# Fitting an antibody to a patchwork of charged and nonpolar surface

How do you grip a surface where oily side chains lie among charges of both signs? Burying the oily ones releases water, but burying a charge is costly unless it finds a partner. That is the problem posed by our target, an ASCH domain-containing protein from a marine sediment metagenome. Every structure and binding outcome here comes from computation, not measurement.

The target: MKALSLTQPMAWAIFNGKDIENRTWSTSFRGRIYIHASKGFNGDHYCEIVDVLGIVPPKRENTIHGALIGEVDIIDCVANHGSLWFTGPWGFVLANPMAFTTPIPCRGMLKFFTPKPIDTTDY

Our starting antibody Fv: VH: EVQLVESGGGLVQPGGSLRLSCATSGFTSDLYLVSWVRQPPGKALEWLGFILIYKNVDTTEYSASVKGRFSISRDNSQSILYLQMNTLRAEDSATYYCARYNSLEYGTSYWGQGTSVTVSS VL: DIVMTQSPSSLAVSAGEKVTMSCKSSQSLFYYNYNRYYLAWYQQKPGQSPKLLIYWASIRASGVPDRFTGSGSGTDFTLTINGVQAEDLAVYYCKQSAYGDTFGGGTKLELK

Numbering runs sequentially along each chain. Antibody residues are marked heavy or light, and unmarked residues are the target's. A script chooses the substitutions, and we compare each design with its parent, the best so far. Because substitutions come in groups, explanations are inferences.

## Heavy L52F, light Y32S/G100D

Heavy L52 rests on Y46. Light Y32 contacts S5, L6, T7, R23 and S38, and light G100 pairs with the F41 backbone.

This design is predicted to bind more tightly and becomes the parent. The phenylalanine spreads across Y46, C47, V50 and V56, and the aspartate forms a salt bridge with R60. Broader burial and charge pairing plausibly contribute, although the serine only grazes T7.

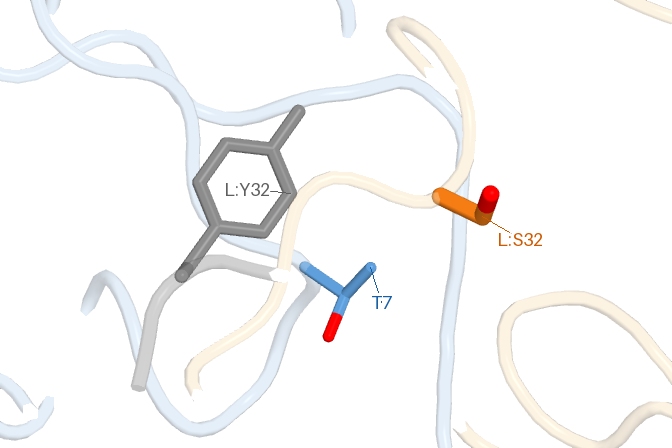
Light Y32S near T7, old binder overlaid on the new pose, with the old side chain gray, the new orange and target residues blue. Here and below, any dashes link polar atoms that lie close in one sampled model; some don't hold up in repeat predictions, and the text doesn't count them.

## Light F30M/Y37F/D100A

Light F30 lies against R107, G108 and M109, light Y37 has no steady partner, and light D100 pairs with R60.

Predicted affinity decreases sharply, so we keep the parent. Methionine shifts to L110, and position 37 of the light chain stays unengaged. Alanine cannot form the salt bridge, a likely cost.

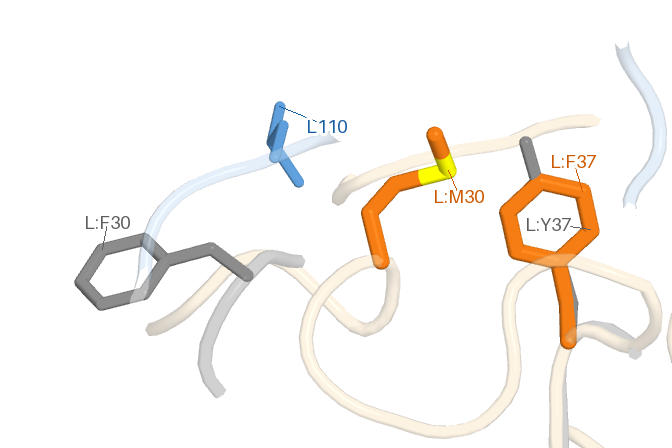
Light F30M/Y37F with target L110, old binder overlaid on the new pose.

## Heavy V57I, light Y38E/Y99D

Heavy V57 touches V56, light Y38 packs against and hydrogen-bonds to H45, and light Y99 covers K39 and G40.

The substitutions are expected to enhance affinity, and we carry them forward. Isoleucine keeps V56, glutamate hydrogen-bonds to N42 and H45, and aspartate joins in pairing with R60. Carboxylates seem well matched to these hydrogen-bond donors.

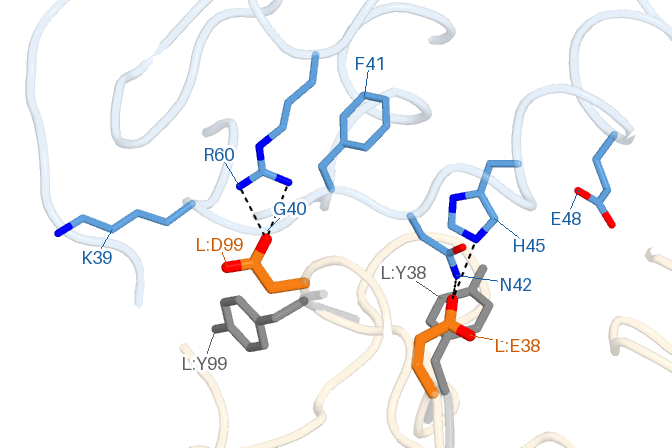
Light Y99D/Y38E with target K39, G40, F41, N42, H45, E48 and R60.

## Heavy L33W/Y106F, light D99N

Heavy L33 sits against G43, D44 and C47, heavy Y106 against E48, and light D99 bridges to R60.

This combination is predicted to bind far more weakly and is dropped. No reliable pose emerges, so crowding by tryptophan and loss of the charge are only guesses.

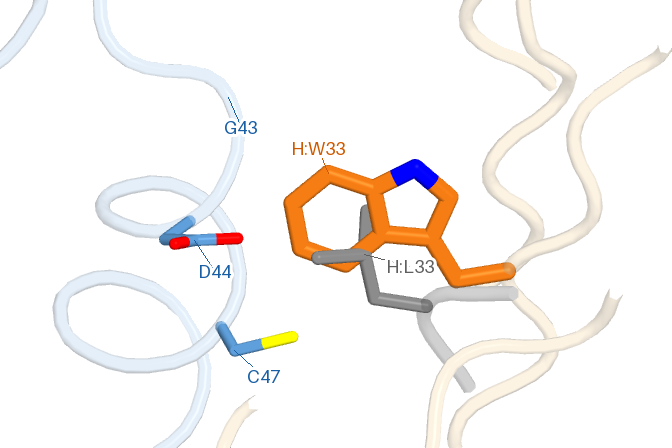
Heavy L33W with target G43, D44 and C47.

## Heavy L33R/Y101L, light F30S

Heavy L33 and heavy Y101 share D44 and C47, and the tyrosine also hydrogen-bonds to E48. Light F30 now rests on L110.

Predicted affinity decreases, and the parent stays. Arginine gains a salt bridge with D44, but leucine disengages and serine hardly reaches L110. The new charge pair apparently cannot repay the lost packing.

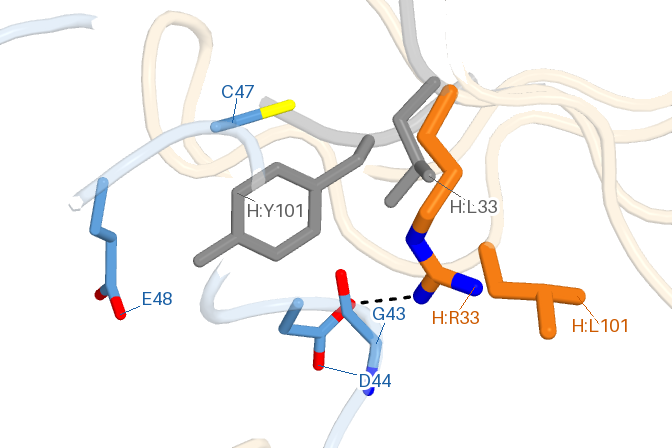
Heavy L33R/Y101L with target G43, D44, C47 and E48.

## Heavy L33I, light S32P/E38T

Heavy L33 contacts G43, D44 and C47. Light S32 hydrogen-bonds to S5, L6 and R23, and light E38 to N42 and H45.

We discard this design, which is predicted to bind much more weakly. Isoleucine keeps D44 and C47. Proline, lacking a donor, loses the bonds to S5 and L6, and threonine seems too short to reach the glutamate's partners.

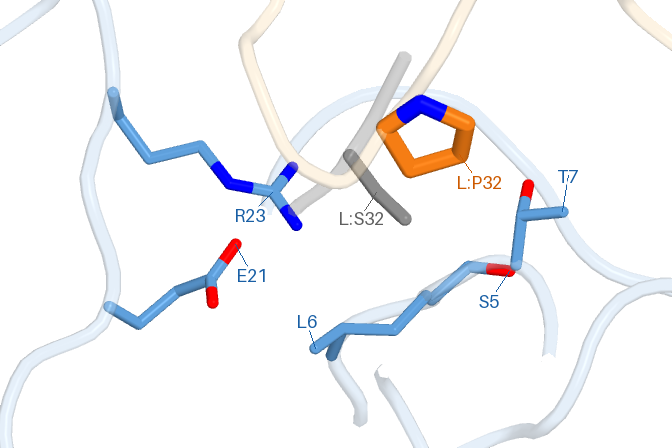
Light S32P with target S5, L6, T7, E21 and R23.

## Heavy Y54T/I57S, light Y31R

Heavy Y54 covers V50, G54 and V56, heavy I57 adjoins V56, and light Y31 engages H45.

These changes are expected to reduce affinity greatly and are not kept. Threonine and serine merely brush V56, while arginine leaves H45 for T7. Small polar side chains probably leave the valine patch uncovered.

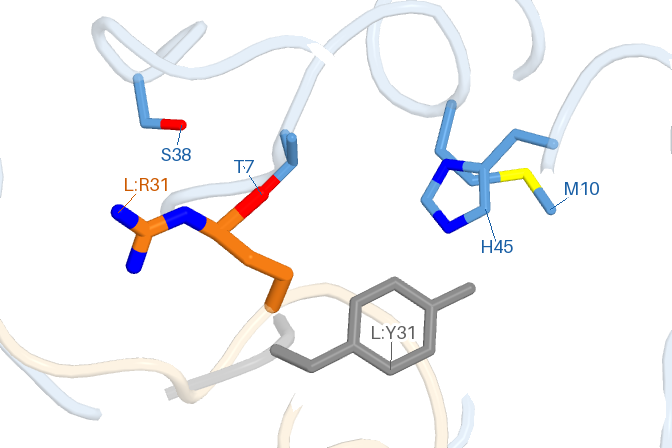
Light Y31R with target T7, M10, S38 and H45.

## Heavy Y54L, light Y34N/E38Q

Heavy Y54 spans V50, G54 and V56. Light Y34 touches N22 and T87, while light E38 bonds to N42 and H45.

Binding is predicted to weaken substantially, so the parent stands. Leucine misses G54, asparagine only skims N22, and glutamine retains N42 alone. The accumulated losses may explain the result.

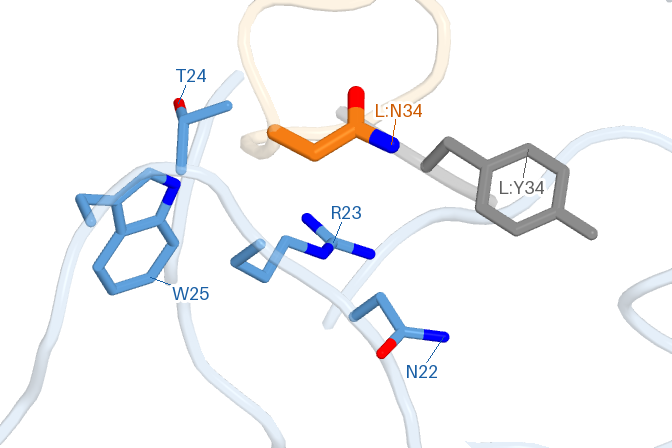
Light Y34N with target N22, R23, T24 and W25, old binder overlaid on the new pose.

## Heavy T59A, light N33D/Y34W

Heavy T59 contacts Y46 and K59, light N33 contacts M10, and light Y34 lies on N22 and T87.

The design is predicted to bind more weakly and is set aside. Alanine loses Y46, and tryptophan takes over M10 from the aspartate. Light R36 gains a salt bridge with E48 while other hydrogen bonds vanish, leaving no clear cause.

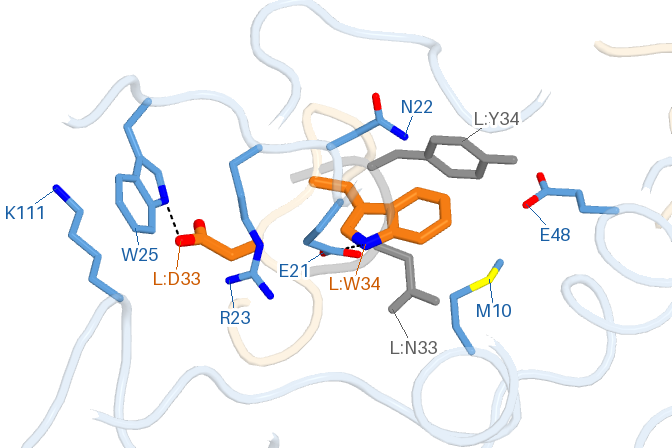
Light N33D/Y34W with target M10, E21, N22, R23, W25, E48 and K111, old binder overlaid on the new pose.

## Light F30Y/E38Q/D99T

Light F30 meets L110, light E38 bonds to N42 and H45, and light D99 pairs with R60.

Expected affinity decreases, and we retain the parent. Tyrosine drifts toward T24 and W25, glutamine scarcely meets N42, and threonine bonds to the F41 backbone. Heavy E61 picks up a salt bridge with R60, but neutralizing both light-chain acids probably costs more.

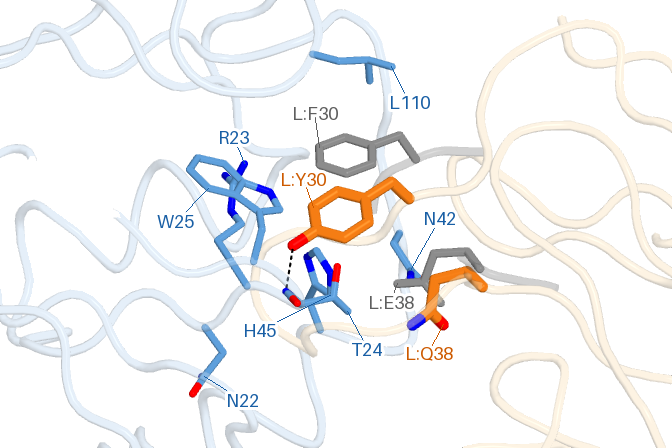
Light F30Y/E38Q with target N22, R23, T24, W25, N42, H45 and L110.

## Heavy L31I/F52L/Y101W

Heavy L31 touches V50, and heavy F52 spans Y46, C47, V50 and V56. Heavy Y101 contacts D44, C47 and E48.

A large decrease in predicted affinity rules this design out. Isoleucine adds C47 and D51, but leucine retreats to Y46 and tryptophan only grazes D44. Both original rings appear better shaped for this helix.

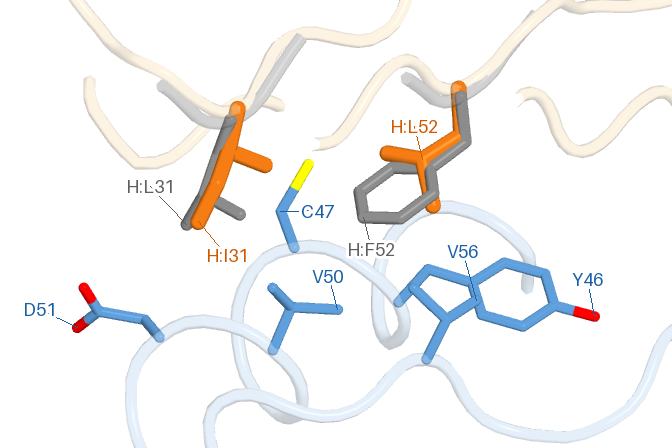
Heavy F52L/L31I with target Y46, C47, V50, D51 and V56.

## Light F30W/A98G/D101Y

Light F30 rests on L110, light A98 pairs with the F41 backbone, and light D101 has no lasting contact.

Together these are predicted to strengthen binding, giving us a new parent. Tryptophan covers G108, M109 and L110, and glycine preserves the backbone bond. Tyrosine packs against D44 and hydrogen-bonds to it and the G43 backbone. Broader packing and removal of an acid near D44 may both help.

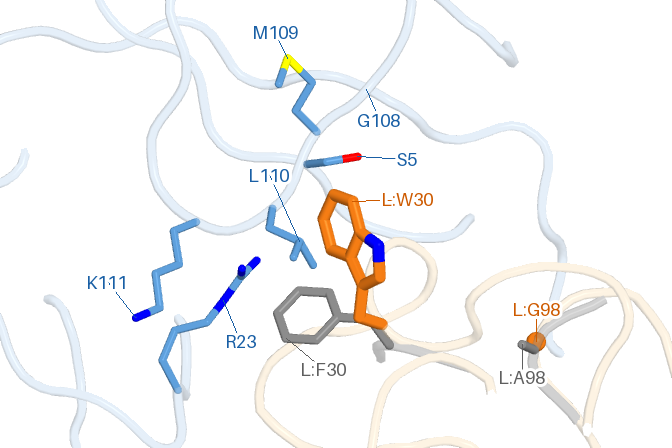
Light F30W/A98G with target S5, R23, G108, M109, L110 and K111.

## Heavy Y54H, light N33G/D99Y

Heavy Y54 covers V50, G54 and V56. Light N33 brushes T7, E21 and N22, and light D99 bridges to R60.

This set is expected to reduce affinity, and we leave it behind. Glycine gains a backbone bond to N22, but histidine misses G54. Tyrosine returns to K39 and G40, giving up a salt bridge that probably matters.

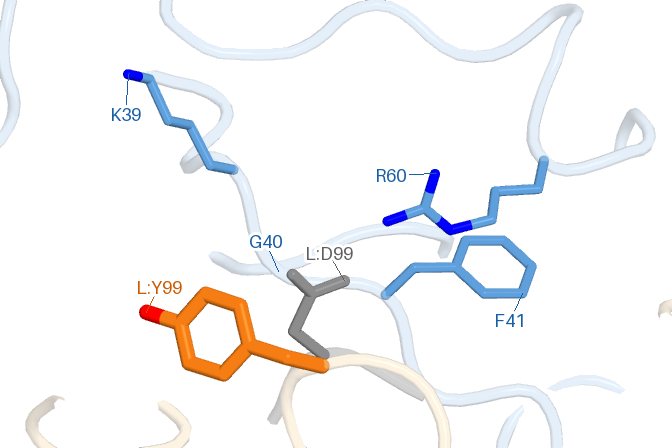
Light D99Y with target K39, G40, F41 and R60.

## Heavy I57P/T59Y, light S32K

Heavy I57 touches V56, heavy T59 meets Y46 and K59, and light S32 makes a backbone bond to T7.

The prediction is weaker binding, so the parent remains. Tyrosine adds a hydrogen bond to the R60 backbone, but proline leaves V56 and lysine loses T7. Those losses seem to outweigh the gain.

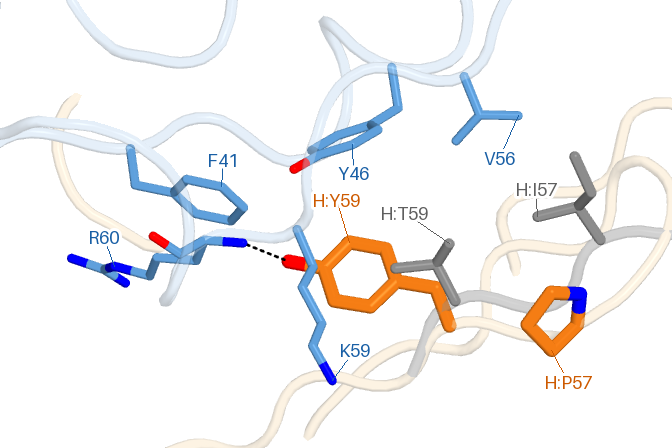
Heavy T59Y/I57P with target F41, Y46, V56, K59 and R60.

## Heavy Y54L, light D100E/Y101W

Heavy Y54 lies over V50, G54 and V56. Light D100 engages F41 and R60, and light Y101 bonds to G43 and D44.

Predicted affinity decreases steeply, and the design is dropped. Without a trustworthy pose, contacts cannot tell us why, though chemically similar side chains can differ greatly in reach and shape.

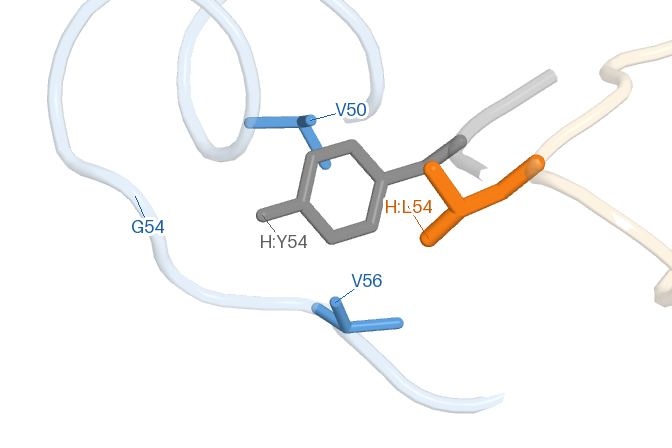
Heavy Y54L with target V50, G54 and V56.

## Heavy L31V/L33V, light E38G

Heavy L31 touches V50, heavy L33 touches C47, and light E38 bonds to N42 and H45.

This design is predicted to bind far more weakly and is not adopted. The valines keep those contacts, but glycine makes none, and nearby heavy-chain packing thins. Losing the glutamate's hydrogen bonds is a plausible cause.

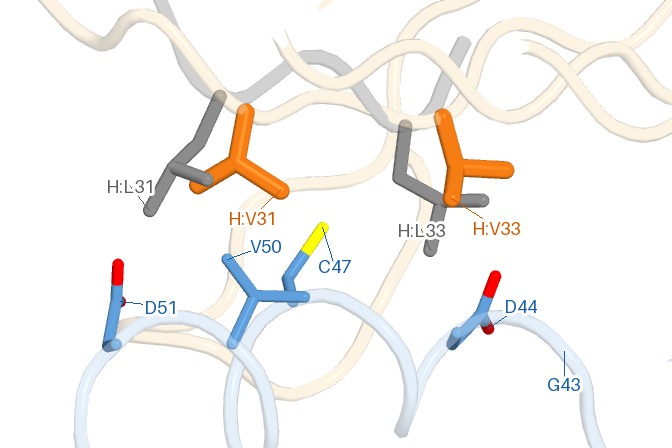
Heavy L31V/L33V with target G43, D44, C47, V50 and D51.

## What this target wants

The best design carries heavy L52F/V57I and light F30W/Y32S/Y38E/A98G/Y99D/G100D/D101Y. It has a confidently modelled interface and is predicted to bind far more tightly than the start.

Its sequence: VH: EVQLVESGGGLVQPGGSLRLSCATSGFTSDLYLVSWVRQPPGKALEWLGFIFIYKNIDTTEYSASVKGRFSISRDNSQSILYLQMNTLRAEDSATYYCARYNSLEYGTSYWGQGTSVTVSS VL: DIVMTQSPSSLAVSAGEKVTMSCKSSQSLWYSNYNRYELAWYQQKPGQSPKLLIYWASIRASGVPDRFTGSGSGTDFTLTINGVQAEDLAVYYCKQSGDDYTFGGGTKLELK

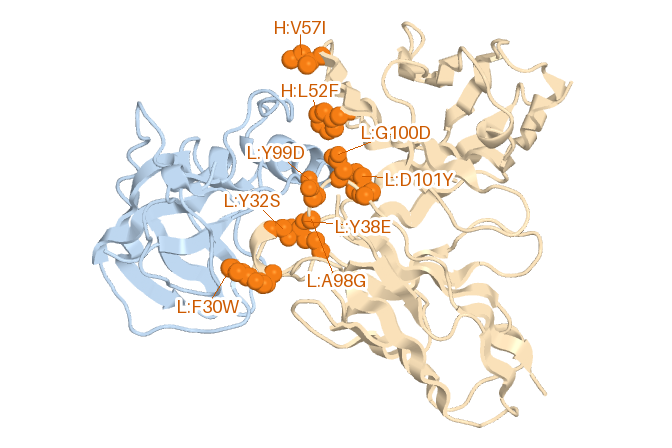
The final complex, target pale blue and binder pale orange, with side chains that differ from the start as orange spheres.

Although no substitution is tested alone, the predictions favor a division of labor. The patch formed by Y46, C47, V50 and V56 wants broad nonpolar cover from heavy F52, heavy Y54 and heavy I57, with heavy L31 and heavy L33 alongside. Light W30 supplies a large ring for G108 through L110.

The polar surface wants partners with the appropriate reach: light D99 and light D100 for R60, light E38 for N42 and H45, and tyrosine at position 101 of both chains for D44. Light G98 and light D100 hold the F41 backbone, and small light S32 fits beside T7.

The predictions discourage neutralizing those acids, shrinking the aromatic cover, replacing heavy L33, or trading established packing for an isolated salt bridge or hydrogen bond.